# Residue replacements in a nanobody against an SH3 domain-containing protein

The target was an SH3 domain-containing protein from a Planctomycetaceae bacterium.

Target sequence: MNIESARATCWYLALTIAVWFLADSVVEAQLVGSTAKLAKTVLLRVENDVVGQLDADTVVTIARVQGNWLWVQNAEGKAGWVQLADIKLPDATTNAPPAVSQVSQQNGYLIGWMGSVHATTLHEHIRLLSDLQKAQPREVESVIQRARLVSLQTKQLRELLESSSESSDRSIAEAKNLQELVAILRLVEAESETLQTMVLFPSSESRSKFEDAMRKTSDQLQRLARQGRAAQPEGTSD

Starting nanobody, numbered sequentially along the chain: DVQLVESGGGLVQPGGSLRLSCAASESISDSLMMAWYRQGPGEQRELVAVIFESGTTDYADSVKGRFTISRDNAKNMVYLLMSNLRPEDTAVYYCNRGSNGPWGQGTQVTVSS

Modelled complex:
Amino acid sequence: MNIESARATCWYLALTIAVWFLADSVVEAQLVGSTAKLAKTVLLRVENDVVGQLDADTVVTIARVQGNWLWVQNAEGKAGWVQLADIKLPDATTNAPPAVSQVSQQNGYLIGWMGSVHATTLHEHIRLLSDLQKAQPREVESVIQRARLVSLQTKQLRELLESSSESSDRSIAEAKNLQELVAILRLVEAESETLQTMVLFPSSESRSKFEDAMRKTSDQLQRLARQGRAAQPEGTSD
Amino acid sequence: DVQLVESGGGLVQPGGSLRLSCAASESISDSLMMAWYRQGPGEQRELVAVIFESGTTDYADSVKGRFTISRDNAKNMVYLLMSNLRPEDTAVYYCNRGSNGPWGQGTQVTVSS
């Protein structure tokens, strides 16, 4: 097995792992182990039985996620299942990525390759959320909350890659490749925004804007994949 | 917690204009979305306008072309410019980060002759 065959194998494995992880757990990756406030007064449930109530603005710790349900516990030890729609999501600044200095010291080719896998996965997650909304049109709040989590991850990745592209350790070619990926991530952010507006303000116009955003991102990801196959070894720092 | 305080409501005649303000206690420059909602007498609260961090905006059909949402991150302010107001725009208006709560006091807009 030569180096190029080993890279292709790693790419397939990394893409498969990333797709599985995001398909199964964007909510879990953002919320488990964190604290959040309830958006409204909710009934606590265990095995379909109501076991208590928590008031709006109660701070809870999220221990488990199962579909749209969260197992939560307050400071007094009251615990039970609540719905994802019933919590206030943390702001974009709550779950910061690794320190910029750690990212800027890593190999620019590896960072670009992993970023490209992540961008593809985030793009596909938006498509899955669109399909979910079509199948369950009354689940507006859950789709919006999930789209916001995708937006948060996309913004965090974009900021990491932008900082890495500005490192003095990057060649001109590496910086250009990272900036192209940053631009694609702005398109993924636009996909999430147009999905949210289509769900919030449904119309033929909002649907068309979402479909156009999806098409633009797909086209640019395809260009990046073709360009990257020819250029990624040149983008690697010596 | 970000505290959001609405102001600028009042009594206005049909066809008039009003500018609502939303003052945030913390920076909103990193907020992915800011939104205005309204709740008329005996009605459920409805989403009126959104503005994303990117500057992208969208509106409910009932206000499209008449209302403009904007944000000023330097002043930690979100605005709703309402023009050509109609009696059906009468409501308490609320701003928030596009979540379904918690809600502040809101600001009353009354459109009547």
């Amino acid at each position: 097995m030569n180096i190029e065959s080993a890279r292709a194998t790693c790419w397939y494995l990394a893409l498969t792992i990333a797709v599985w992880f995001l398909a199964d757990s964007v909510v879990e990756a953002q919320l488990v182990g964190s604290t959040a406030k309830l958006a409204k007064t909710v009934l606590l449930r265990v095995e379909n039985d109501v076991v208590g109530q928590l008031d709006a603005d109660t701070v809870v710790t999220i221990a488990r996620v199962q579909g749209n349900w969260l197992w939560v516990q307050n400071a007094e030890g009251k615990a039970g299942w609540v719905q994802l729609a019933d919590i206030k999501l943390p702001d974009a600044t709550t779950n910061a990525p690794p320190a910029v200095s750690q990212v800027s010291q890593q190999n620019g080719y590896l960072i670009g390759w992993m970023g490209s896998v992540h961008a593809t996965t985030l793009h596909e997650h938006i498509r899955l959320l669109s399909d979910l909304q079509k199948a369950q049109p009354r689940e507006v709040e859950s789709v919006i909350q999930r789209a916001r989590l995708v937006s948060l991850q996309t913004k965090q990745l974009r900021e990491l890659l932008e900082s890495s592209s500005e490192s003095s350790d990057r060649s001109i070619a590496e910086a250009k490749n990272l900036q192209e990926l940053v631009a694609i991530l702005r398109l993924v952010e636009a996909e999430s925004e147009t999905l949210q507006t289509m769900v919030l303000f449904p119309s033929s116009e909002s649907r068309s804007k979402f479909e156009d955003a999806m098409r633009k991102t797909s086209d640019q990801l395809q260009r990046l994949a073709r360009q990257g196959r020819a250029a990624q070894p040149e983008g690697t720092s010596d | 917690d970000v505290q959001l305080v609405e102001s600028g409501g009042g009594l206005v005649q049909p066809g008039g204009s009003l500018r609502l303000s939303c003052a945030a206690s913390e920076s909103i420059s990193d907020s992915l979305m800011m939104a205005w909602y309204r709740q008329g007498p005996g009605e459920q609260r409805e989403l009126v306008a959104v503005i994303f961090e990117s500057g992208t905006t969208d509106y409910a059909d009932s206000v499209k072309g008449r209302f403009t949402i904007s944000r000023d991150n330097a002043k930690n302010m979100v605005y709703l410019l309402m023009s050509n107001l109609r009696p059906e725009d009468t409501a308490v208006y609320y701003c928030n980060r596009g979540s379904n709560g918690p809600w502040g006091q809101g600001t009353q807009v009354t459109v009547s002759s």

All structures and effects described here were computed, and none was measured by experiment.

## CDR2 and the target surface from E193 to F201

The first variant carried D58I in CDR2, and its predicted effect on binding was strongly unfavorable. The binder's D58 had rested against target T197 and F201, but with isoleucine no reliable complex emerged. A branched hydrophobic side chain may have fitted this spot poorly, despite the aromatic neighbor.

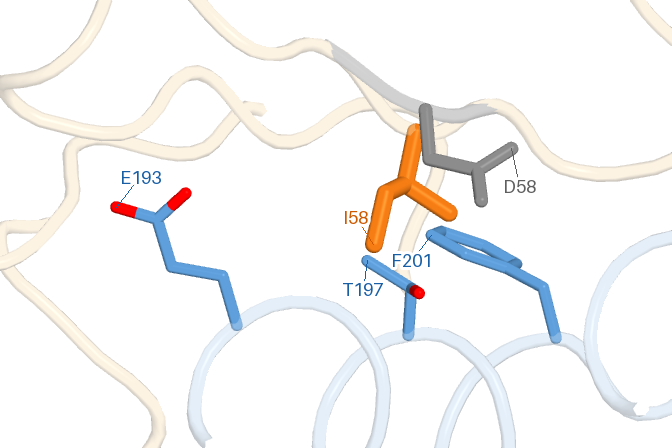
D58I laid onto the parent's pose, with the old side chain in gray, the new one in orange, and target E193, T197 and F201 in blue. Throughout, dashed lines are the polar contacts of just the one model drawn; the text counts only contacts that most of the models share.

Per the model, the neighboring replacement Y59W probably left recognition of the target intact. Tyrosine and tryptophan both only grazed target F201, so the larger ring found little to add. The parent sequence, meaning the best design so far, was kept.

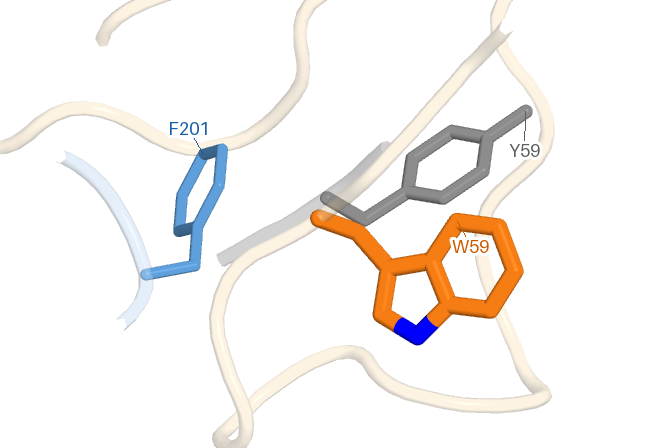
Y59W with target F201.

Predicted affinity following F52L turned out much lower. The CDR2 phenylalanine had lain against E193, Q196 and T197 on a target helix, and the leucine variant could not be placed with confidence. Leucine is also hydrophobic, which suggested that the broad, flat shape of the ring mattered.

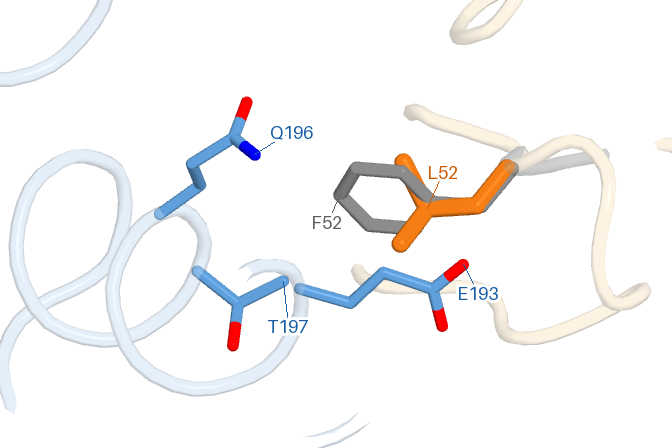
F52L laid onto the parent's pose, with target E193, Q196 and T197.

Pairing F52Y with S54Q was computed to be very unfavorable. Tyrosine added a hydroxyl to the ring lying on that helix, while glutamine lengthened a side chain that had hydrogen-bonded to target E193. No dependable binding mode remained, and either replacement could have been responsible.

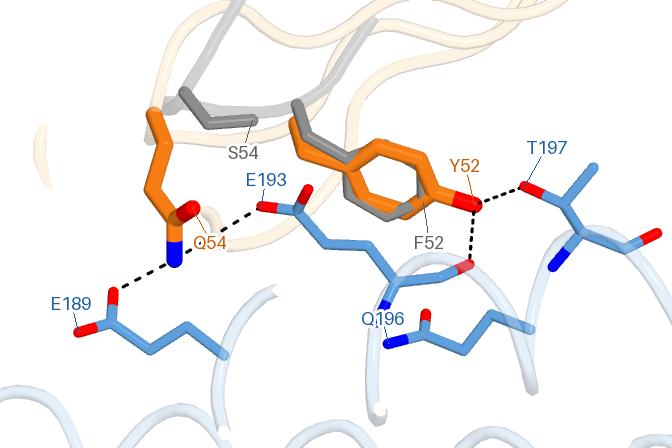
F52Y and S54Q with target E189, E193, Q196 and T197.

According to the model, F52G with Y59S probably impaired recognition severely. Both aromatic rings were gone, and the complex became uncertain. F52 was the likelier cause, given its packing on the helix and Y59's marginal contact with F201, but this variant did not separate them.

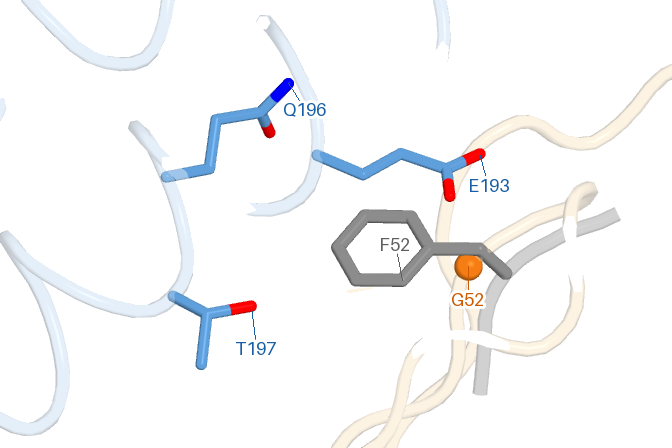
F52G with target E193, Q196 and T197.

After F52I alone, expected affinity was again far lower. Like leucine, isoleucine gave no convincing complex, supporting the idea that an aliphatic side chain could not cover E193, Q196 and T197 as phenylalanine had. The starting nanobody remained the parent sequence.

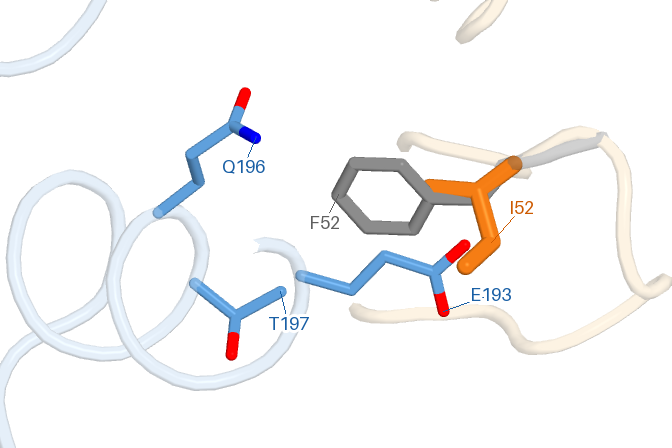
F52I laid onto the parent's pose, with target E193, Q196 and T197.

## CDR1 and the flanks of CDR2

For L32W in CDR1 together with D58G, the predicted effect was favorable. Binder L32 had touched target L152, whereas tryptophan reached I144, R148 and Q196. An indole ring suits such a surface because it can cover both hydrophobic groups and the long stems of polar side chains. G58 only brushed T197 and F201.

Elsewhere, binder T56 settled against E193, while the binder's D1 lost its salt bridge to K37, M33 left R148 and F52 left T197. The wider reach of W32 was a plausible source of the gain, although neither replacement was tested alone. Both entered the parent sequence.

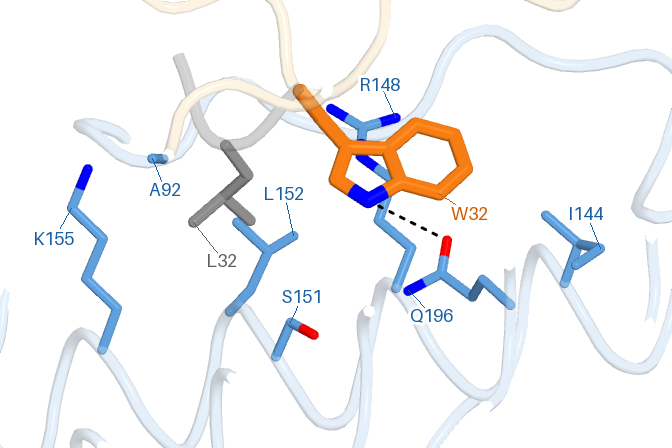
L32W with target A92, I144, R148, S151, L152, K155 and Q196.

The model indicated that D30Y with V50F probably did serious harm to recognition. In this parent, D30 of CDR1 had no stable partner, and V50 of CDR2 sat against target F201. The variant had no well-defined position on the target. Crowding around F201 was one possible reason, but the tyrosine could not be ruled out.

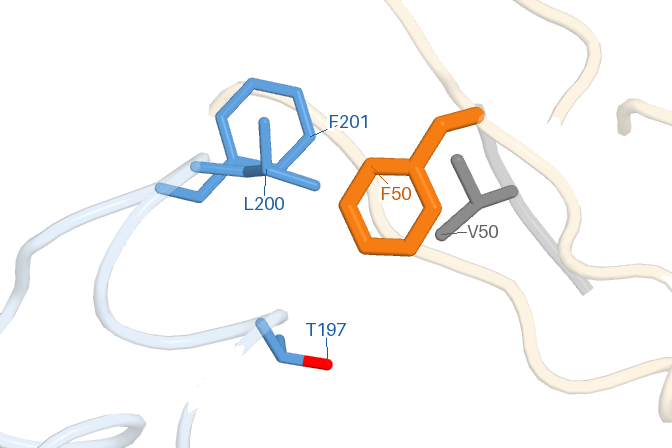
V50F with target T197, L200 and F201.

Computed affinity following G58F came out far lower. Where glycine had skimmed target T197 and F201, phenylalanine left no credible complex. Together with D58I, this suggested that the site had little room for a large hydrophobic side chain.

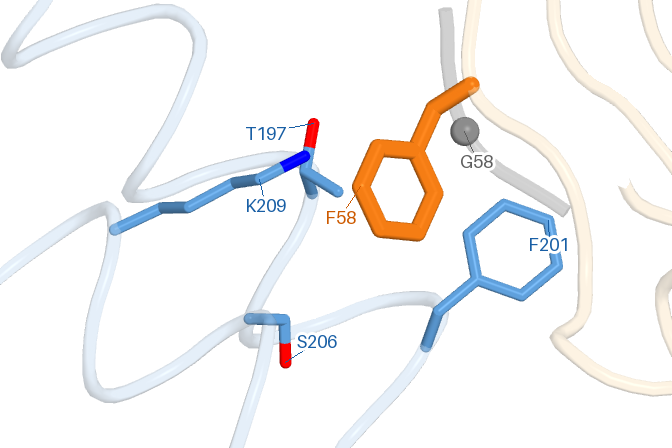
G58F with target T197, F201, S206 and K209.

## The tip of CDR2 and target E193 and K155

The next variant carried S54G, with a strongly favorable predicted effect. Serine had hydrogen-bonded to target E193, and glycine held the same partner through its backbone. Binder D30 also came to rest on target A92 and T93, forming a main-chain hydrogen bond with A92. Glycine can adopt backbone angles that strain other residues, so it may have let the loop fit more closely around the glutamate. S54G joined the parent sequence.

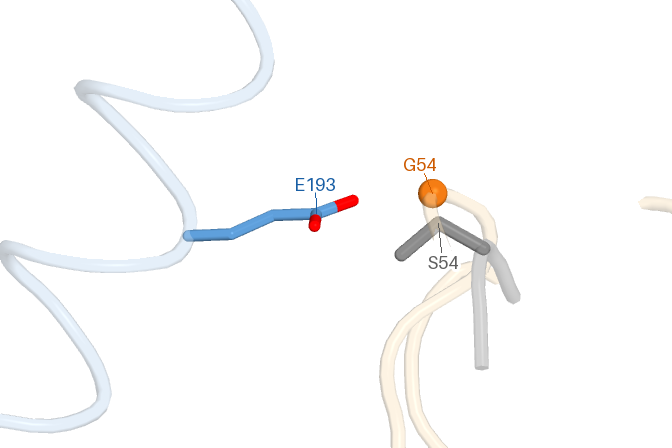
S54G with target E193.

Per the model, T56S probably weakened recognition greatly. The binder's threonine had packed against target E193 and hydrogen-bonded to it through both side chain and backbone. Serine kept only the side-chain bond, and binder D30 lost its hold on A92. The missing methyl group may have provided packing and kept the loop aligned with E193.

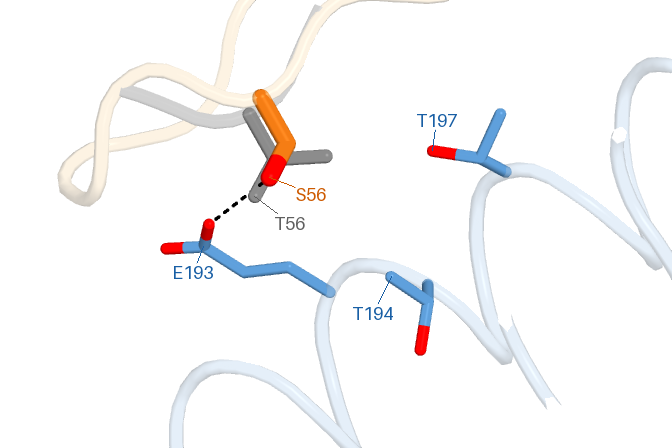
T56S with target E193, T194 and T197.

With T56H and G58L combined, modelled affinity turned out much lower. The binder shifted on the target: H56 still hydrogen-bonded to E193 but packed against R148, and L58 lay on E193 and Q196. Binder W32 picked up E141 and Q145 and F52 met I144, while D30 left A92 and T93. The new contacts apparently did not compensate for the disrupted arrangement, which either larger side chain could have caused.

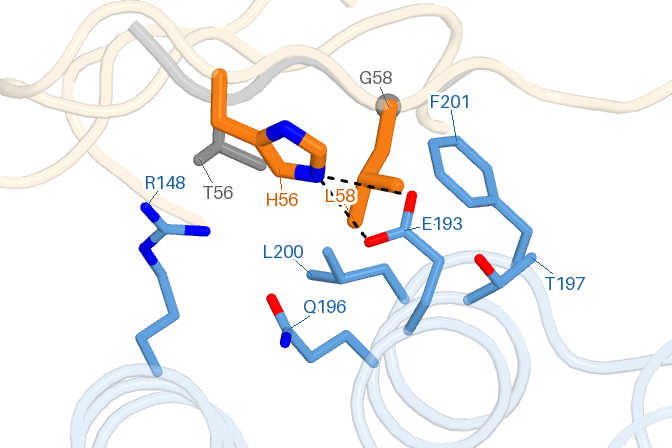
T56H and G58L, with the old binder laid onto the new pose, beside target R148, E193, Q196, T197, L200 and F201.

The charge reversal E53K was predicted to be unfavorable. Binder E53 had formed a salt bridge with target K155, whereas lysine lay against A92. Binder D30 also lost a salt bridge to K155, and W32 exchanged R148 for L152. The target's lysine seemed to prefer acidic neighbors, so the parent sequence kept E53.

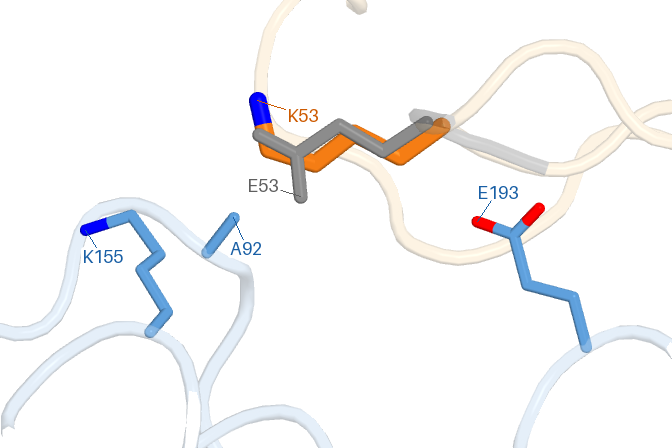
E53K with target A92, K155 and E193.

## CDR3 and the CDR2 turn

In the model, S99R in CDR3 probably enhanced recognition. Serine had made no lasting contact, but arginine was long enough to lie against target E141 and form a salt bridge with it. Binder N100 also met A39, although D30 gave up its main-chain bond to A92 and its packing on T93. The new charge pair likely outweighed those losses, and S99R was carried forward.

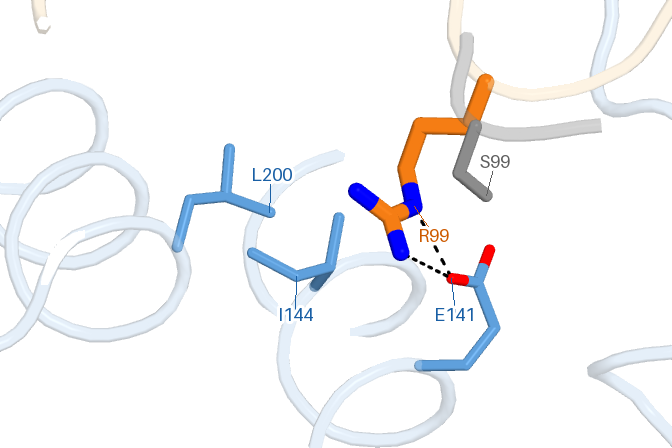
S99R with target E141, I144 and L200.

Predicted affinity following G55A in CDR2 was essentially unchanged. Both glycine and alanine made only glancing contact with target E193. Binder W32 gained a hydrogen bond to Q196 while T56 lost its backbone bond to E193, changes that may have offset each other. The parent sequence kept G55.

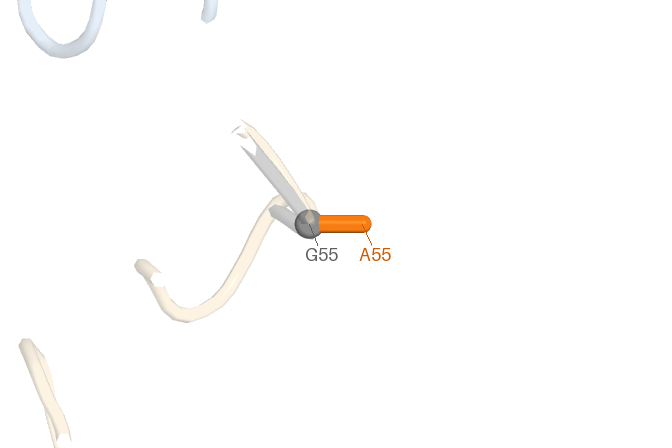
G55A, with no target residue close enough to be drawn.

## The whole interface

The best design overall combined L32W, S54G, D58G and S99R. Its complex was modelled with confidence, and it was predicted to bind far better than the starting nanobody.

Final sequence: DVQLVESGGGLVQPGGSLRLSCAASESISDSWMMAWYRQGPGEQRELVAVIFEGGTTGYADSVKGRFTISRDNAKNMVYLLMSNLRPEDTAVYYCNRGRNGPWGQGTQVTVSS

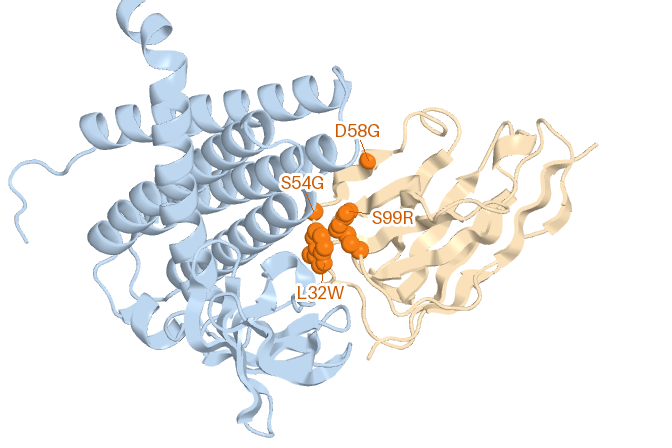
The final complex, with the target in pale blue, the binder in pale orange and the side chains that differ from the start as orange spheres.

The predictions favored a close fit of CDR2 around target E193. That meant phenylalanine at binder position 52, lying on E193 and Q196, glycine at 54 offering its backbone, and threonine at 56 supplying both packing and hydrogen bonds. Tryptophan at 32, covering target I144 and R148, was favored in combination with glycine at 58. Binder L47, V50 and A60 formed a hydrophobic patch against target F201.

Around this core, the predictions favored complementary charges: an acid at binder position 53 for target K155, which D30 also engaged, and arginine at 99 for E141. Binder D1, K64 and R97 paired with target K37, E205 and D91 in the final complex, though they were never varied. The replacements tried alone at the peripheral positions 55 and 59 made little predicted difference. The changes to avoid, by these predictions, were aliphatic replacements for F52, large hydrophobic side chains at 58, trimming T56 to serine, and a positive charge at 53.